Target, a DUF3658 domain-containing protein from Pseudomonadota (possibly a single domain of it): MSSTDALDNFILDAVDSSWQKVAMVVAKAITDQGLEFPKSEDDAEFVASRIRLLVQAGHLEAAGDVSNWRFSEIRRAAISAGAA

Starting nanobody (VHH): DVQLVESGGGLVQPGGSLRLSCAASESSLTGKHMAWYRQGPGEQRELVAVIFAGGGTWYADSVKGRFTISRDNAKNMVYLLMSNLRPEDTAVYYCNRRRNSPWGQGTQVTVSS

Residues are numbered sequentially along each chain, without an antibody numbering scheme. The target site combines a largely nonpolar helical face (M24, V26, A27, I30, T31), an acidic stretch (D42, D43 and E45, around A44), and loops carrying L35, F37, W69 and R70. All structures and outcomes here are model predictions, with no experiment behind them.

Each mutant is built on the best design so far, the incumbent, and compared with it. Substitutions are always in the nanobody.

## Mutant 1

G54S, R99A and N100L together sharply decrease predicted affinity, and no reliable pose emerges. In the starting design, CDR3 residue R99 lies against target I30, T31, D32 and F37, hydrogen-bonds to the L35 backbone and forms a salt bridge with D43. Alanine has neither that reach nor that charge. Since G54 and N100 only graze the target, losing R99 is the likeliest cause.

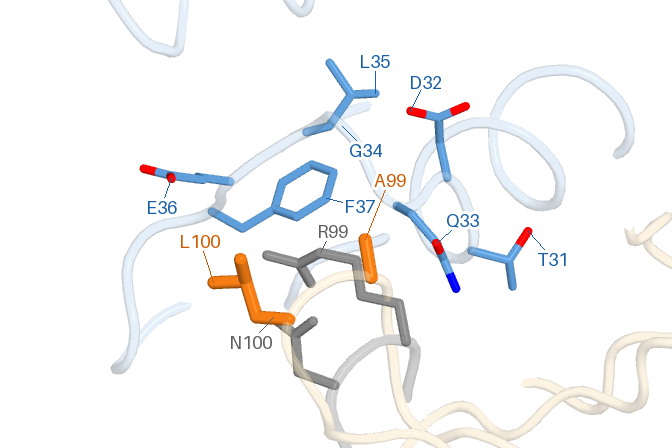
R99A and N100L near target T31 to F37, with old side chains gray, new ones orange and target residues blue. Throughout, dashed lines are the polar contacts of just the one model drawn; the text follows the consensus of the predictions, so the two can differ.

## Mutant 2

The combination A35I, V50T and F52I is predicted to be strongly deleterious, leaving the binding mode uncertain. Nanobody F52 normally covers target V26, A27, I30 and W69, while V50 rests on A27. Removing the ring and adding a polar hydroxyl may both spoil this hydrophobic fit. Isoleucine could also crowd the spot where A35 brushes target T31.

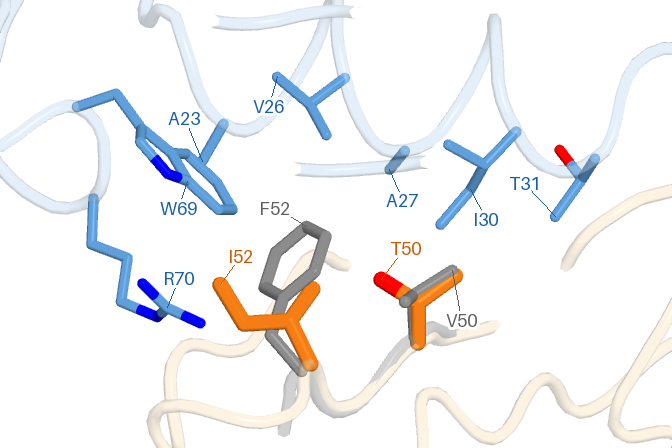
F52I and V50T, laid onto the earlier design's pose, near target V26, A27, I30 and W69.

## Mutant 3

With H33N and N100D, predicted binding is stronger, and this mutant becomes the incumbent. In CDR1, N33 keeps the histidine's packing on target I30 and hydrogen bond to D42, but gives up A44. Nanobody F52 now reaches A44, suggesting that the smaller residue makes room for it.

In CDR3, R98 gains a salt bridge to target D43, and R99 a hydrogen bond to the D32 backbone. D100 makes no lasting contact, though an indirect contribution is possible.

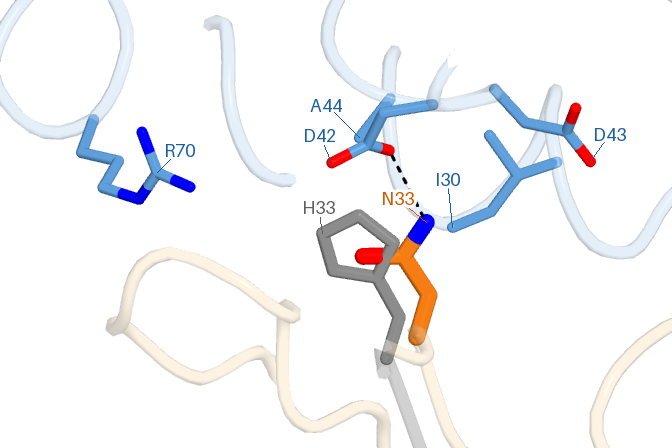
H33N beside target I30, D42, D43 and A44.

## Mutant 4

G54R increases predicted affinity and is carried forward. This CDR2 glycine only skims target R70, whereas arginine extends to pack against E45. A long, positively charged side chain plausibly suits the acidic stretch, although the modelled contact is not a salt bridge.

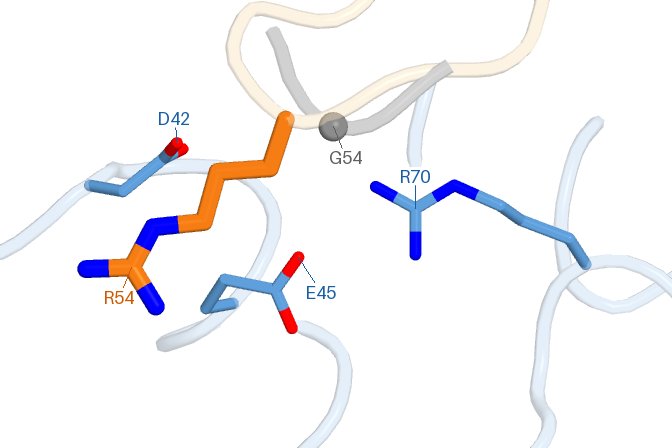
G54R with target D42, E45 and R70.

## Mutant 5

Combining R54P, W58P and R98Y makes predicted binding much weaker, with no dependable pose. In the incumbent, R54 meets target E45, and W58 covers M24, A27 and K28. R98 rests on target F37 and hydrogen-bonds to the D32 and L35 backbones. All these side chains are replaced at once, and the prolines may distort CDR2, so no single cause stands out.

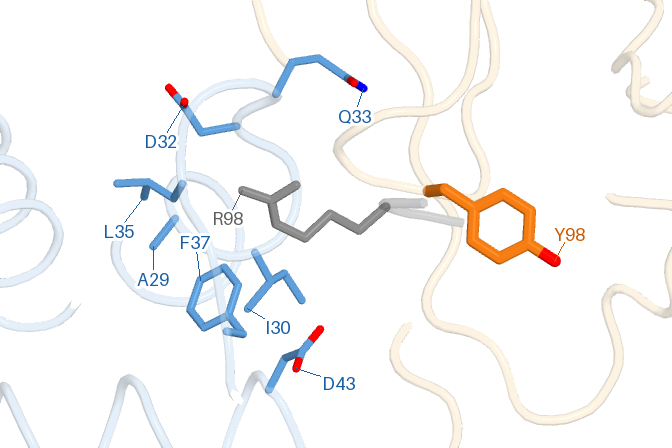
R98Y near target D32, L35, F37 and D43.

## Mutant 6

W58Y is predicted to be neutral, and the incumbent stays. Tyrosine retains the packing on target M24 and A27 but loses K28. A smaller aromatic ring apparently covers enough of this helix.

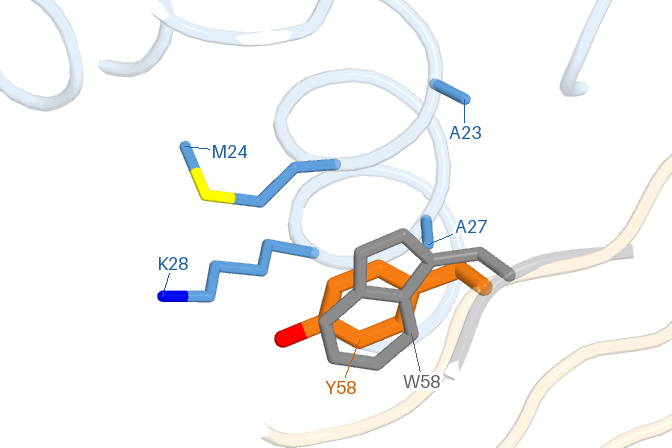
W58Y against target A23, M24, A27 and K28.

## Mutant 7

When W58Y is joined by N33Y and S101Q, predicted affinity decreases steeply. Y33 still packs on target I30 and hydrogen-bonds to its backbone, but the bond to D42 disappears. Nanobody F52 picks up target A23 and loses A44, while R54 leaves E45 and framework Y37 leaves T31.

W58Y is tolerated alone, and position 101 has no steady contact before or after. This points toward the bulky Y33 disturbing its neighbours.

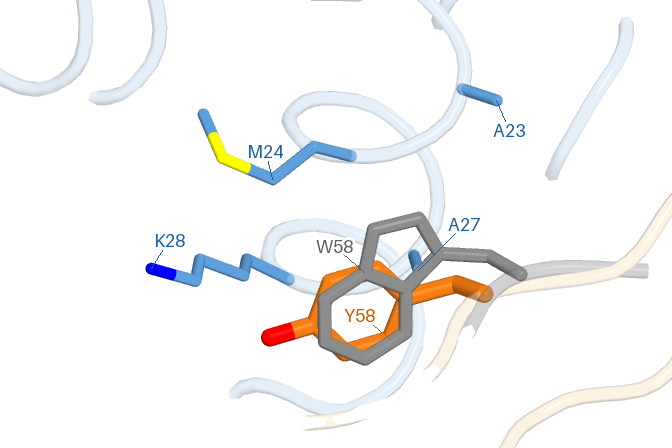
W58Y alongside target A23, M24, A27 and K28.

## Mutant 8

N33S with R54P is predicted to be highly deleterious. Serine, perhaps too short, only brushes target I30, D42 and A44, and loses the hydrogen bond to D42. P54 packs on target D42, A44 and E45, and F52 gains A23, but these contacts do not compensate. Proline also removes a positive charge and restricts the loop, so either substitution could be responsible.

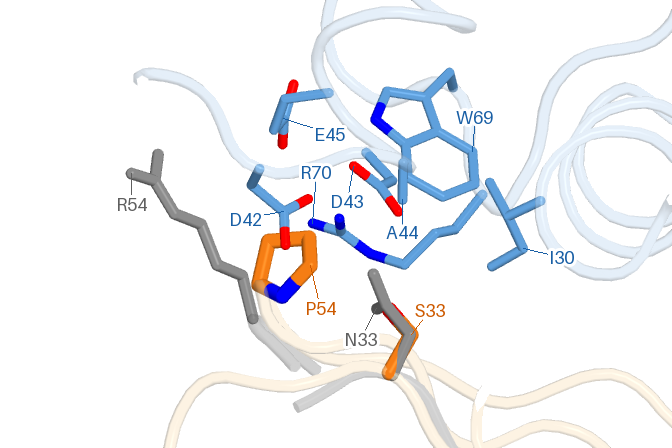
R54P and N33S near target I30, D42, A44 and E45.

## Mutant 9

For F52I, A53P and R54Y, predicted binding is far weaker and the model cannot place the nanobody with confidence. F52 spans target V26, A27, I30, A44 and W69 in the incumbent, so its ring is again a suspect. However, R54 beside target E45 is also replaced, and proline may reshape the loop where A53 grazes D42.

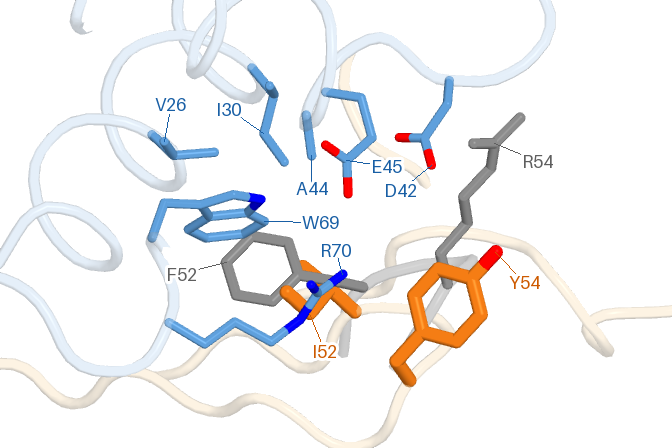
F52I and R54Y near target V26, I30, A44, E45 and W69.

## Mutant 10

S28T, L29F and T57S are together predicted to be beneficial, giving a new incumbent. None of these positions touches the target steadily, before or after, so the contacts do not explain the gain. An effect on the shape of CDR1 or CDR2 is conceivable.

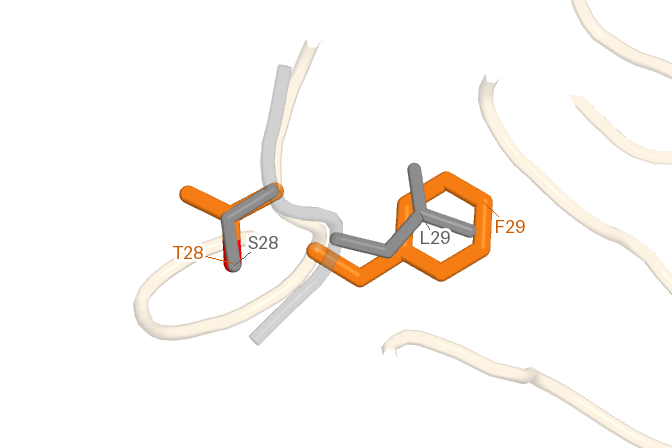
S28T and L29F, with no target residue close enough to draw.

## Mutant 11

T30S, N33H and S101G decrease predicted affinity. The restored histidine keeps target I30 and D42 and reclaims A44, while F52 loses A44 and R54 loses E45. Nanobody positions 30 and 101 remain without stable contacts. This partly mirrors mutant 3 and supports the inference that asparagine leaves CDR2 better placed.

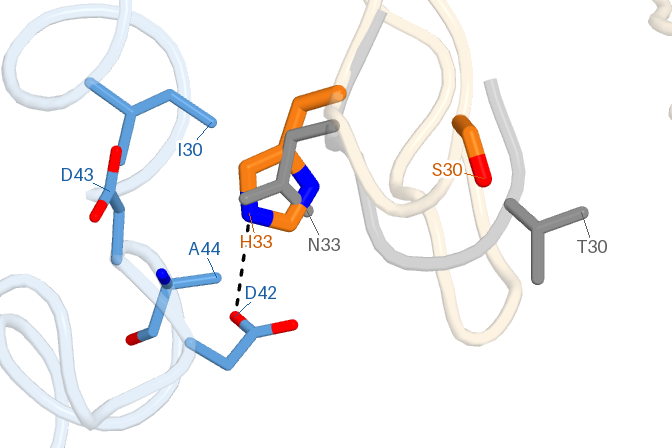
N33H and T30S, with target I30, D42, D43 and A44.

## Mutant 12

R97Q leaves predicted affinity essentially unchanged and is not retained. R97 makes only glancing contact with target I30 and T31, and glutamine makes none that persists. This CDR3 arginine seems to contribute little.

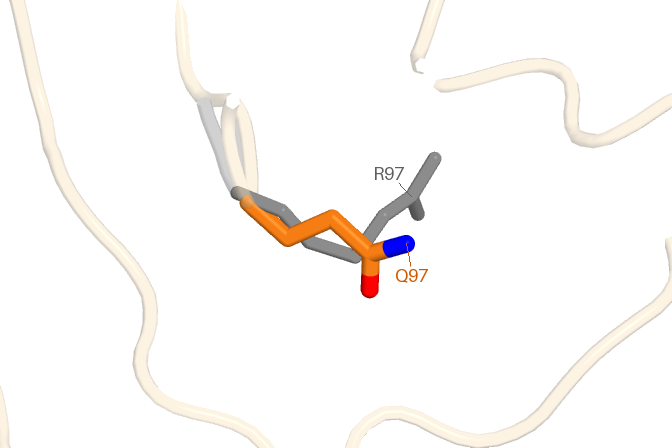
R97Q, with no target residue near enough to be shown.

## Mutant 13

With N33F, R54S and W58Y, predicted affinity decreases greatly. F33 packs on target I30 and D43, but its side chain cannot hydrogen-bond to D42. R54, which in this incumbent packs on target D42 and E45 and bonds through its backbone to R70, gives way to a serine that hydrogen-bonds to E45 and R70. Y58 keeps target M24 and A27 but drops A23 and K28. Given the earlier tolerance of W58Y, positions 33 and 54 are the likelier causes.

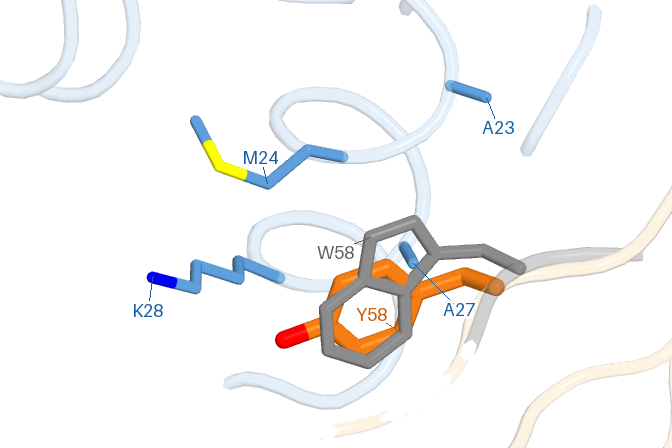
W58Y next to target A23, M24, A27 and K28.

## Mutant 14

The set N33K, A53P and G55A is predicted to be severely deleterious and yields no trustworthy pose. Lysine complements target D42 in charge, but may be too long for the space N33 fills beside I30. Proline and alanine could also bend the CDR2 turn, where the G55 backbone hydrogen-bonds to target R70.

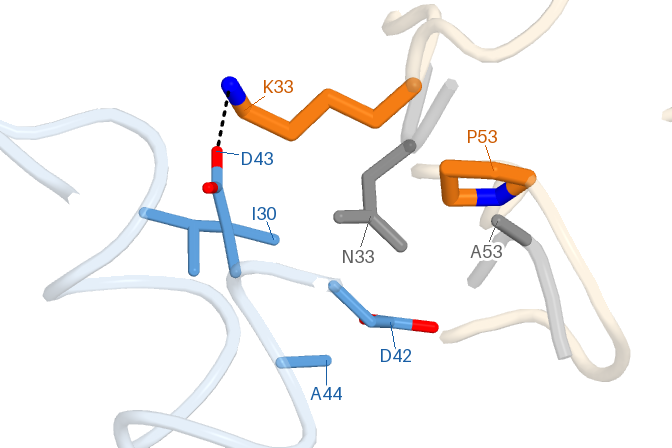
N33K and A53P near target I30, D42, D43 and A44.

## Mutant 15

G55Q plus G56D makes predicted binding much weaker. D56 packs and forms a salt bridge with target R70, which G56 only grazes, and R99 gains packing on target D32. Yet Q55 loses the backbone hydrogen bond to R70, and R54 loses E45. Glycine permits backbone angles that other residues resist, so preserving the turn may matter more than adding a charge pair.

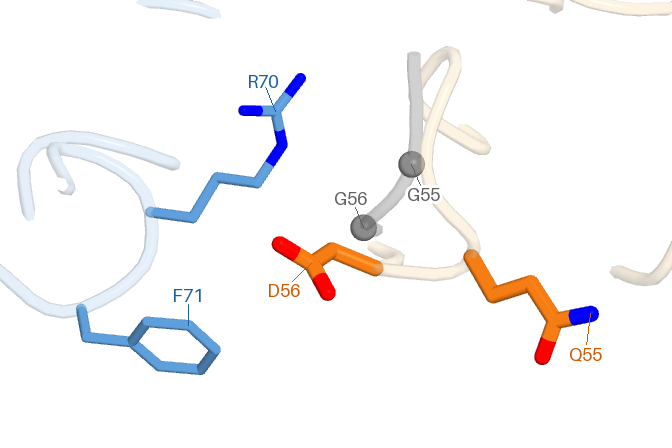
G56D and G55Q beside target R70 and F71.

## Mutant 16

Reverting two earlier substitutions, with F29L and D100N, is predicted to be neutral, so the incumbent stands. Position 29 stays off the target, and position 100 skims target Q33 either way. This hints that the earlier gains owe more to H33N and to S28T or T57S, though none is tested alone.

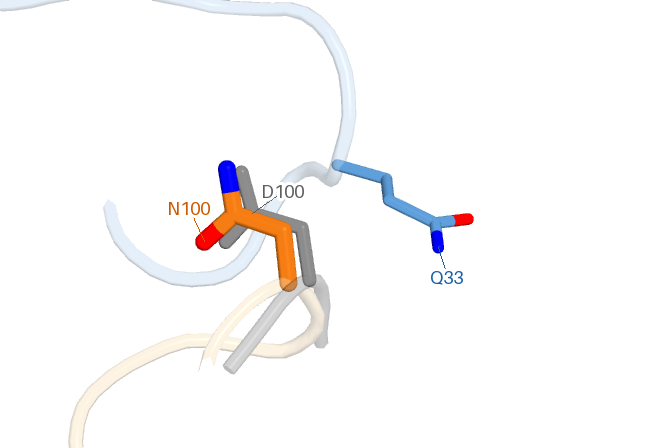
D100N near target Q33.

## The resulting design

The best design is mutant 10: DVQLVESGGGLVQPGGSLRLSCAASESTFTGKNMAWYRQGPGEQRELVAVIFARGGSWYADSVKGRFTISRDNAKNMVYLLMSNLRPEDTAVYYCNRRRDSPWGQGTQVTVSS

It carries S28T, L29F, H33N, G54R, T57S and N100D. Its predicted binding is far stronger than that of the starting nanobody, with moderate confidence in the modelled interface.

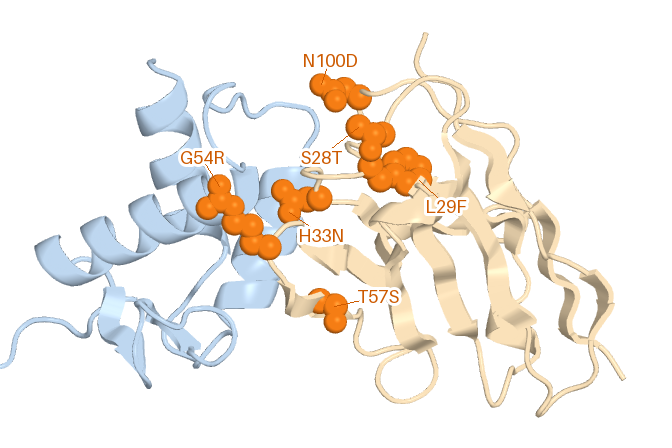
The final complex, with the target pale blue, the nanobody pale orange and side chains that differ from the start as orange spheres.

## What the target wants

The predictions favor hydrophobic cover for the target's helical face. Nanobody F52 spans target V26, A27, I30, A44 and W69, supported by V50 on A27 and framework L47 on T31. Position 58 covers target M24 and A27 with either tryptophan or tyrosine.

At the acidic stretch, they favor a compact hydrogen-bonding asparagine at nanobody position 33, facing target D42, and a long arginine at 54, reaching E45. Glycines at 55 and 56 appear to preserve the backbone contact with target R70. In CDR3, arginines look worth keeping at 98, against target L35 and F37, and at 99, which ends up on Q33. Nanobody K64 sits near the like-charged target K21, an untested possible repulsion.

The predictions disfavor mutants with aromatics, lysine or serine at 33, prolines in CDR2, isoleucine at 52, or replacements for G55, R98 or R99. These warnings all come from combined substitutions, so each individual effect remains an inference.